# Side-chain swaps in a minibinder against a HEPN domain-containing protein

The starting design was a 66-residue minibinder that lay against a mostly helical face of a HEPN domain-containing protein from Pseudomonadota, using two helices and the loop between them. All structures and outcomes here were predicted computationally, and none was tested experimentally.

Target sequence: MSFNPVEFYQLASILFGQQKGAAQYSESFTRTVISRAYYSAFLVARNQSGINKSTKDVHQEVRDYFRSSGKAKIANQLDDLRTRRNDADYQIDKNLTSRDSGIALKLSESILKEFKSI

Starting design: MKNWPELLEMIWRQFREFAPDQPTRARLDFLAAGLILLRARGVPEKDVAALEEAYQEVKEELEKEQ

Predicted structure:
């Protein structure tokens, strides 16, 4: 309980703003921003849903919860973010750029604002 | 963000909070990004040494997985 998941978004924002003109080493920043953006929004959403699991199934359960609760926009944005996070974490040969991390950061921002966490 | 000691602490907290289903490469990318950020902010090498050690440990783990 001492850890606030919004902190993931905060670091993602710092990393995104740091790398101007340094495209050669932006891959680790890009992938990290996407990963941190997803986990920030996901953990806030999980906490709001009352679901308290750490299994892989929990990602889908949280999306299903918000979809069935009349908040399909949040569920759709979480799904988009999860797909992007899967690319960043597992598709090591996929070309990801600051455009991808920027989109992920904006999706995370939208979700966090909807929950008034930022 | 404020000064680099708070940023270093944030990086350590988030490294410890990595989800167990994330791959070794994701942890390596995170540590690489954190080290680059801290060094860009002028953090002395003595103050990032433990984080560099963590980076090397994760790098070795990834190499064993190949």
């Amino acid at each position: 309980m001492s850890f606030n998941p919004v902190e993931f978004y905060q670091l993602a924002s710092i990393l995104f703003g740091q790398q101007k003109g340094a495209a050669q080493y932006s891959e680790s920043f890009t992938r990290t921003v996407i990963s941190r953006a997803y986990y920030s929004a996901f953990l806030v959403a999980r906490n709001q849903s009352g679901i308290n699991k750490s299994t892989k199934d929990v990602h889908q359960e949280v999306r299903d919860y918000f979809r069935s609760s009349g908040k399909a926009k949040i569920a759709n944005q979480l799904d988009d973010l999860r797909t992007r996070r899967n690319d960043a974490d597992y598709q090591i040969d996929k070309n990801l750029t600051s455009r991808d991390s920027g989109i992920a950061l904006k999706l995370s921002e939208s979700i966090l604002k909807e929950f008034k966490s930022i | 963000m404020k000064n680099w000691p708070e940023l270093l602490e944030m990086i350590w907290r988030q490294f410890r909070e990595f989800a167990p289903d994330q791959p070794t490469r994701a942890r390596l990318d995170f540590l690489a990004a954190g080290l680059i950020l801290l060094r860009a902010r002028g953090v002395p090498e003595k103050d990032v040494a433990a984080l560099e050690e963590a980076y090397q440990e994760v790098k070795e783990e990834l190499e064993k997985e190949q």

Binder helix 1 covered target F3, E7, F8 and L11, and the loop reached target S35, R36, Y39, D89 and Y90. Helix 2 ran across target S28, F29 and T32 toward I14, L15 and Q18. Each step applied swaps to the working design, the best binder so far, which was initially the starting design.

## Helix 2 and the loop

Step 1 combined A33Q and L37F. Binder A33 had rested on target L15, F29 and T32, and binder L37 on target I14, L15 and Q18. The modelled interaction became much weaker, and the binder could not be placed reliably. Both larger side chains may have crowded this closely fitted face.

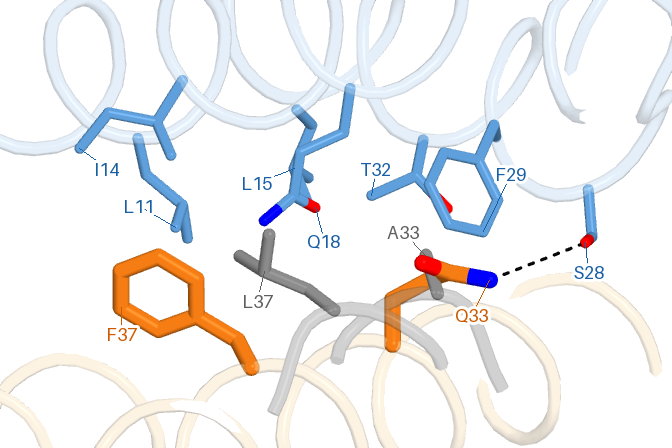
A33Q and L37F, with old side chains in gray and new ones in orange, near target L15, Q18, F29 and T32 in blue. Here and below, any dashes link polar atoms that lie close in one sampled model; only those that persist from model to model count as bonds in the text.

Step 2 paired L37F with F30R, replacing a ring that lay against target L11, T32 and R36. The result was a much weaker modelled interaction with no dependable pose. A charge beside target L11 could be costly, although L37F, shared with step 1, was also suspect.

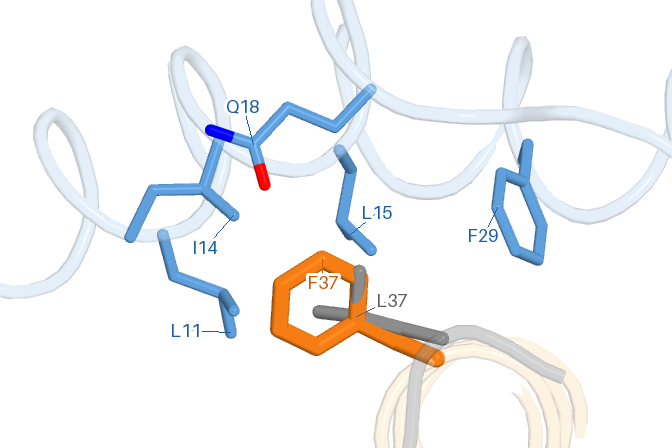
L37F beside target I14, L15 and Q18.

Step 3 made F18W, D21Y, A33N and R41S. Binder F18 had touched target R36, while binder D21 hydrogen-bonded to target Y39 and Y90, and binder R41 to target Q18. The modelled interaction weakened sharply. Binder W18 added target F8 and Y39, and binder N33 hydrogen-bonded to target S28 and T32, but positions 21 and 41 disengaged. Binder Q22 also lost its bonds to target S35 and R36, so the polar losses may have outweighed the gains.

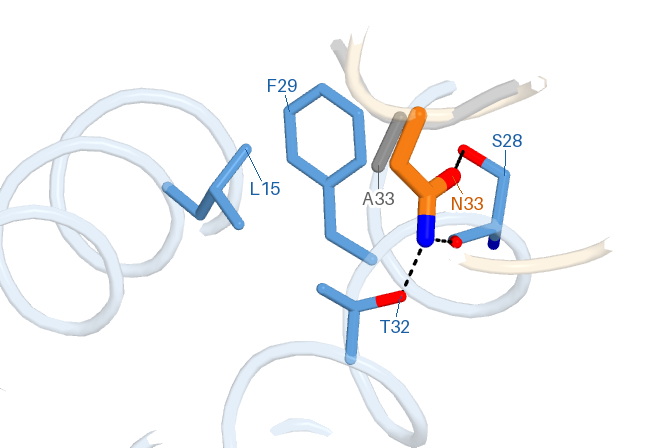
A33N among target L15, S28, F29 and T32.

## Both helices and the loop between them

In step 4, Q14N shortened a side chain spanning target F3, E7, F8 and L11, and F30T removed the ring lying on target L11, T32 and R36. The modelled interaction got weaker. Binder N14 kept only target F8 and L11, and binder T30 only target T32. Shrinking both residues may have left target L11 poorly covered.

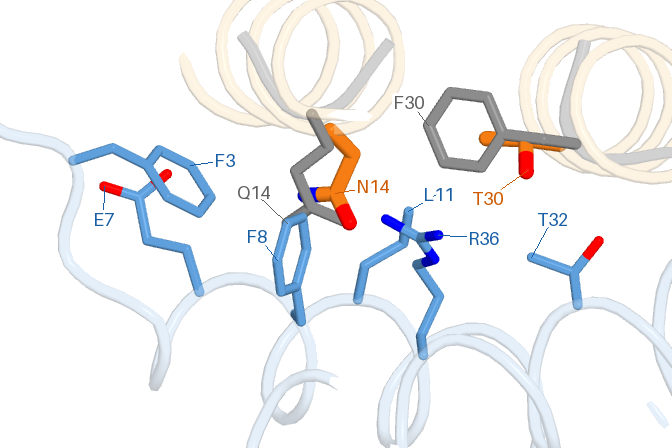
Q14N and F30T with target F3, E7, F8, L11, T32 and R36.

Step 5 introduced E17W, Q22W, A26D and I36T. Binder Q22 had hydrogen-bonded to target S35, R36 and D89. Binder E17 had touched target F3 and F8, binder A26 grazed target D89, and binder I36 met target F29. The strength of the modelled interaction was essentially unchanged. Binder W22 lay against target F8, R36 and Y39, and binder D26 formed a salt bridge with target R36, though close to the target's acidic D89. These gains perhaps offset the lost hydrogen bonds, and the swaps were not kept.

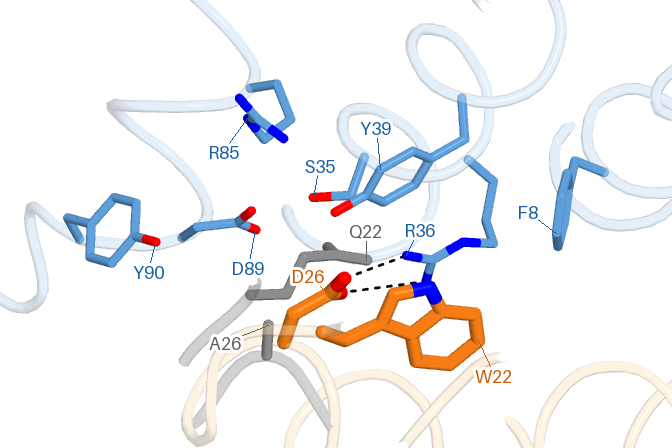
Q22W and A26D near target F8, R36, Y39 and D89.

Step 6 tried Q14Y, at the residue hydrogen-bonded to the backbone of target E7, and P23Y, at the proline resting on target D89 and Y90. A far weaker modelled interaction followed, without a reliable pose. Tyrosine may have been too bulky at position 14, or losing proline may have loosened the loop.

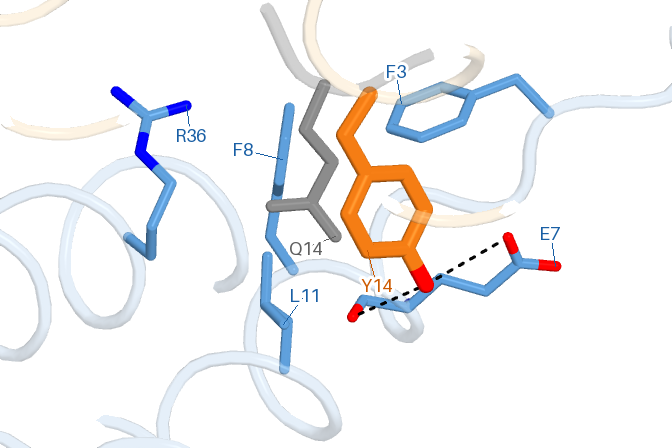
Q14Y beside target F3, E7, F8 and L11.

Step 7 brought in L7K and R41K. Binder L7 had only brushed target L11 and I14, whereas binder R41 hydrogen-bonded to target Q18. The modelled interaction was much weaker. Binder K7 formed a salt bridge with target E7 as binder R13 lost its own, suggesting competition for one carboxylate. Binder M10 also left target E7 and L11, and the new K41 scarcely reached target Q18.

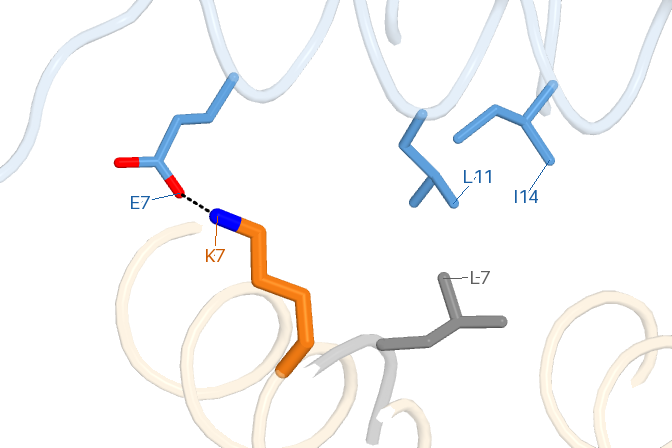
L7K with target E7, L11 and I14.

Step 8 combined I11N, F18Y, Q22D and D29S. The old residues had contacted, respectively, target L11, target R36, the target patch around S35 and D89, and target S28 and T32. The modelled interaction weakened greatly, and the binder's placement became uncertain. A polar residue against target L11 and a shorter reach at position 22 were both plausible causes.

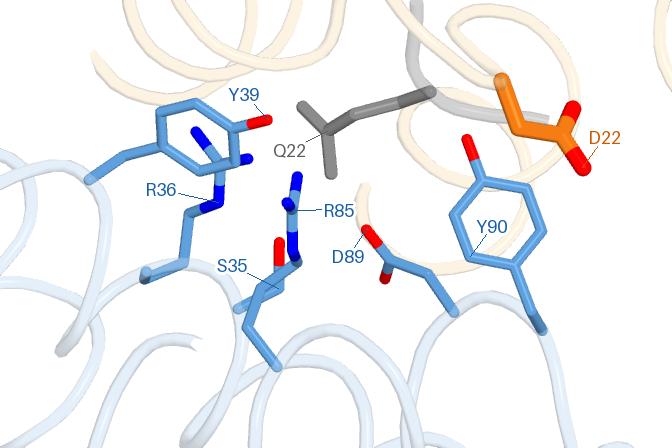
Q22D, laid onto the earlier design's pose, near target S35, R36, Y39 and D89.

Step 9 made Q14W, within the target patch of F3, E7, F8 and L11, and D29H, next to target S28. This left the modelled interaction far weaker, with no trustworthy pose. As in step 6, a large ring may not have fitted at position 14.

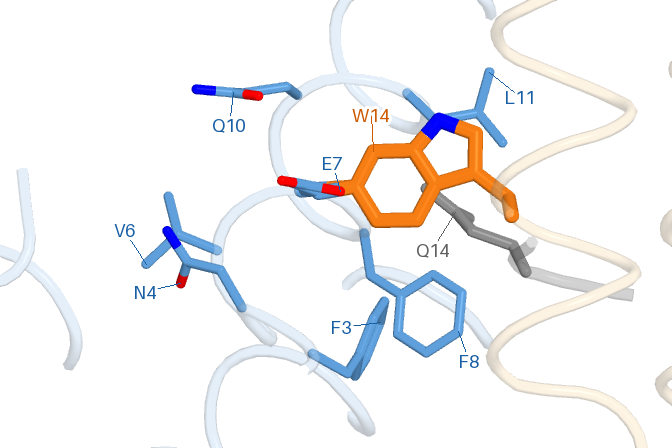
Q14W among target F3, E7, F8 and L11.

Step 10 comprised M1L, P23A, R25Y and A33L. Binder M1 had touched target I14, and binder R25 had skimmed target I92. Binder P23 sat on target D89 and Y90, and binder A33 on target L15, F29 and T32. The modelled interaction lost much of its strength. Binder L33 met target S28 in place of L15, binder A23 hardly reached target Y90, and hydrogen bonds to target T32, R36 and Y39 disappeared. Extra bulk at position 33 or a looser loop could have shifted the binder.

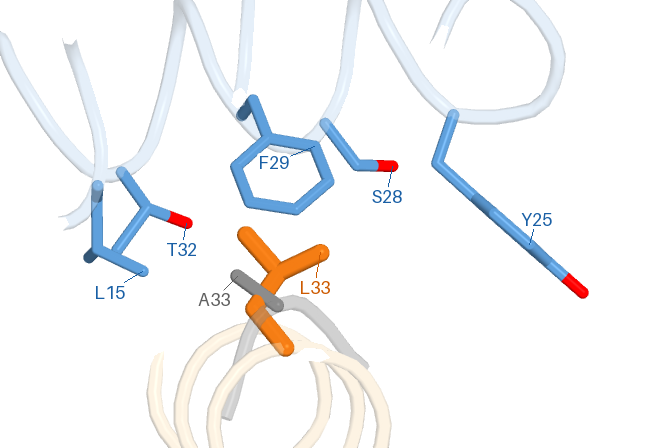
A33L near target L15, Y25, S28, F29 and T32.

Step 11 returned to Q14N, beside target F3, E7, F8 and L11, now with I36V at a residue touching only target F29. The modelled interaction grew stronger, and this variant became the working design. Binder N14 again lay on target F8 and L11, while binder V36 reached target A22 and Y25 as well as F29. Valine may have let helix 2 settle closer. The contrast with step 4 suggested that the accompanying swap mattered.

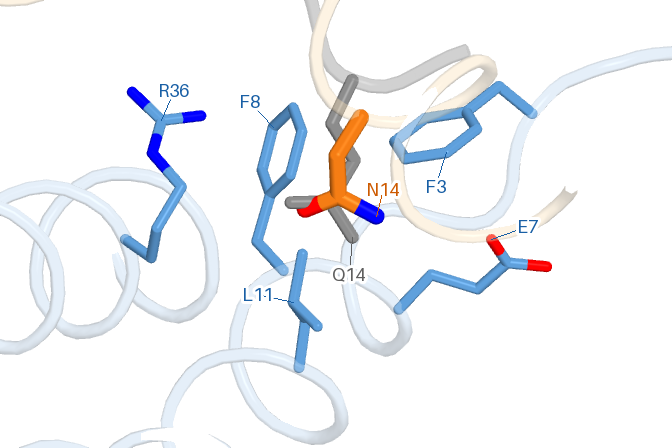
Q14N with target F3, E7, F8 and L11.

## The flanks of the site and the patch around target R36

Step 12 paired R13L with E17Y. Binder R13 had touched target F3 and formed a salt bridge with target E7, and binder E17 had lain on target F3 and F8. The modelled interaction became far weaker. Binder Y17 kept both aromatic partners, but binder L13 made only glancing contact, pointing to the lost arginine as the likelier cause.

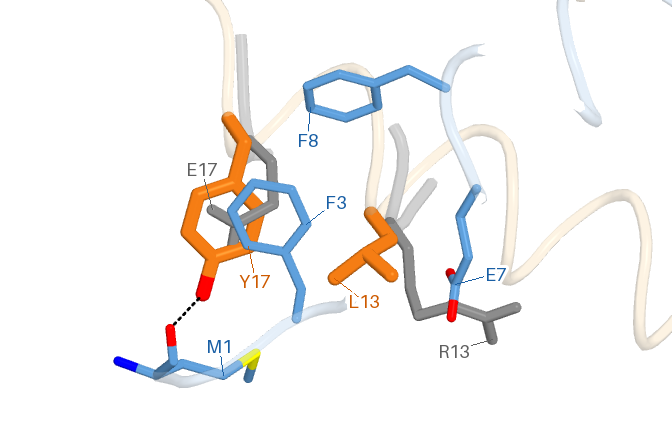
E17Y and R13L beside target M1, F3, E7 and F8.

Step 13 made N14L, D21W, R25D and L37I. Binder N14 had touched target F8 and L11, and binder D21 hydrogen-bonded to target Y39, H59 and Y90. Binder R25 met target A88 and I92, and binder L37 covered target I14, L15 and Q18. The swaps greatly weakened the modelled interaction. No reliable pose remained to explain why, although tryptophan could not have reproduced the aspartate's side-chain bonds.

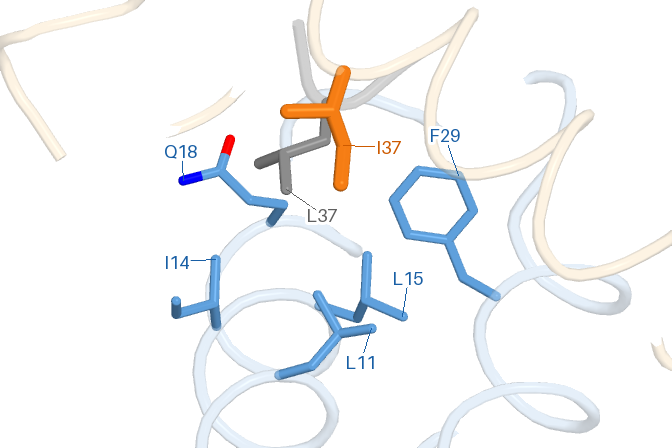
L37I near target I14, L15 and Q18.

Step 14 introduced E17N, over target F3 and F8, and D29H, where aspartate hydrogen-bonded to target S28. The modelled interaction strengthened, and both swaps were carried forward. Binder N17 retained its partners, while binder H29 kept the bond and spread onto target E27 and R31. The broader ring, and removal of a negative charge near target E27, may have helped. This also made Q14W the likelier culprit in step 9.

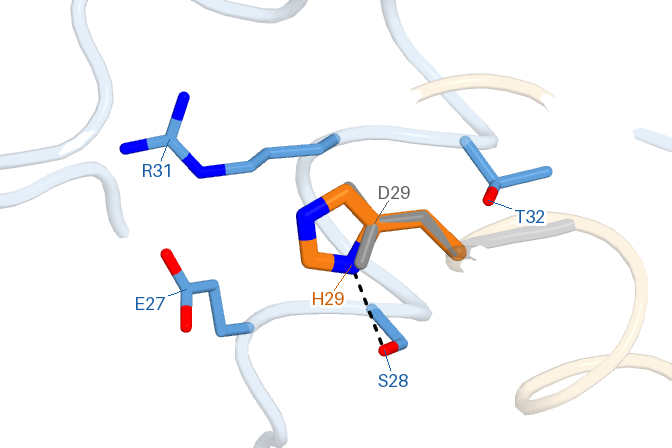
D29H with target E27, S28, R31 and T32.

Step 15 combined I11V, Q22E, A26L and A32T. Binder I11 had rested on target L11, binder Q22 hydrogen-bonded to target S35, R36 and D89, and the alanines grazed target D89 and S28, respectively. A stronger modelled interaction resulted, and all four swaps entered the working design. Binder E22 formed a salt bridge with target R36, binder L26 met target S35, and binder T32 met target Y25 and S28. The charge pair and fuller packing probably outweighed repulsion from target D89 and the loss of binder D21's bonds to target H59 and Y90.

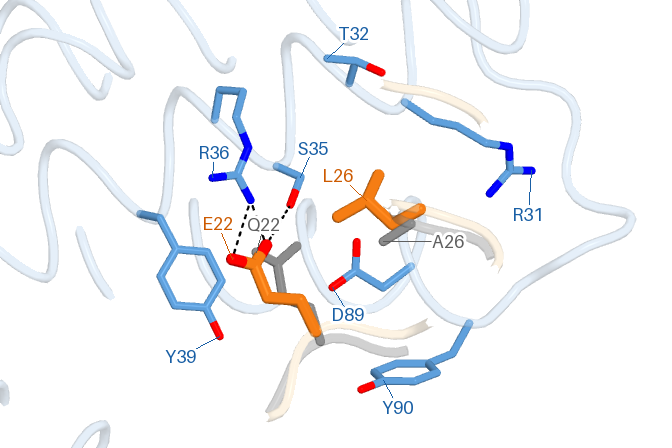
Q22E and A26L near target S35, R36, Y39 and D89.

Step 16 tried N17V, A19F, A33M and R41S. Binder N17 had contacted target F3 and F8, the alanines touched target Y39 and F29, respectively, and binder R41 now only brushed target I14 and Q18. The modelled interaction was much weaker. Binder F19 nevertheless added target F8 and L43, and binder M33 added target L15, Y25 and S28. Helix 1 lost contacts with target E7 and L11, so the added bulk may have unseated it.

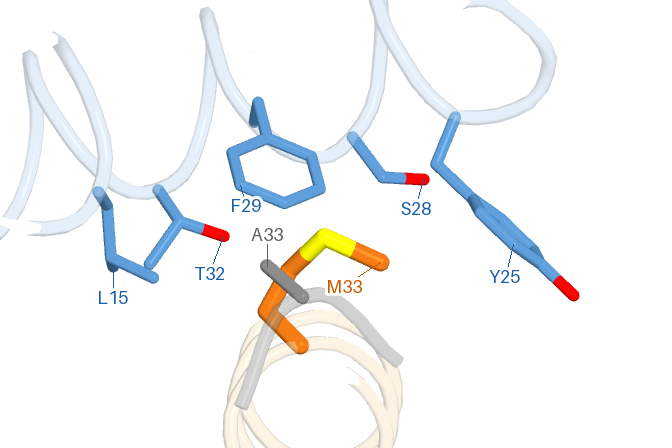
A33M among target L15, Y25, S28, F29 and T32.

Step 17 made F18M, against target R36, and F30T, against target L11 and T32. The modelled interaction stayed about as strong, and the working design was retained. Binder M18 kept target R36, while binder T30 kept target T32 but gave up L11. Binder L26, absent in step 4, now reached target R31 and may have compensated for the missing ring.

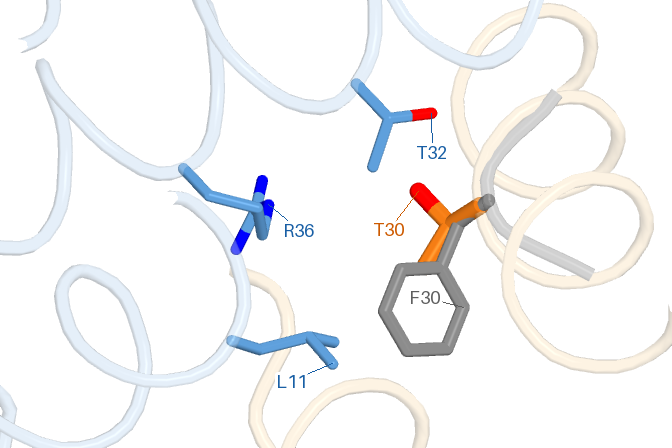
F30T beside target L11, T32 and R36.

## The interface as a whole

The best design came from step 15 and carried I11V, Q14N, E17N, Q22E, A26L, D29H, A32T and I36V. Its modelled interaction was far stronger than that of the starting design, and its interface was confidently predicted.

Final design: MKNWPELLEMVWRNFRNFAPDEPTRLRLHFLTAGLVLLRARGVPEKDVAALEEAYQEVKEELEKEQ

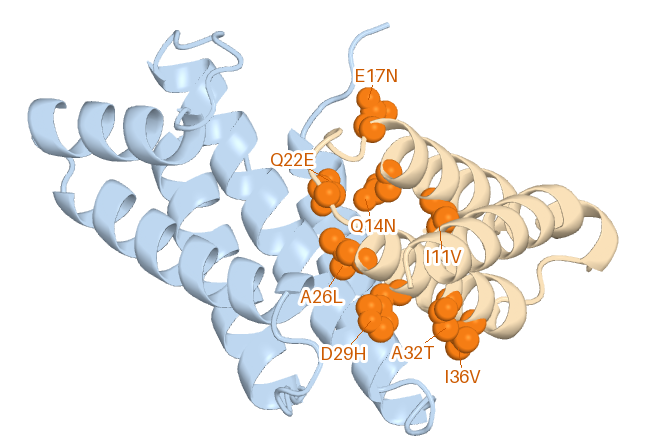
The final complex, with the target in pale blue, the binder in pale orange and side chains that differ from the start as orange spheres.

Because swaps always came in groups, preferences at single positions remained inferences. On binder helix 1, the predictions favored aliphatic residues at 10 and 11 against target L11, arginine at 13 for target E7, and compact amides at 14 and 17 beside target F8. In the loop, they favored aspartate at 21 for target Y39, glutamate at 22 for target R36, and proline at 23 against target D89 and Y90.

On helix 2, they favored leucine at 26 by target S35, histidine at 29 by target S28, threonine at 32 and valine at 36 by target Y25, and leucine at 37 over target I14 and L15. Phenylalanine at 18 and 30 appeared replaceable in the final design. The predictions argued against large hydrophobic residues at 14, aromatic rings at 21, anything larger than alanine at 33, and loss of the salt bridge between binder R13 and target E7.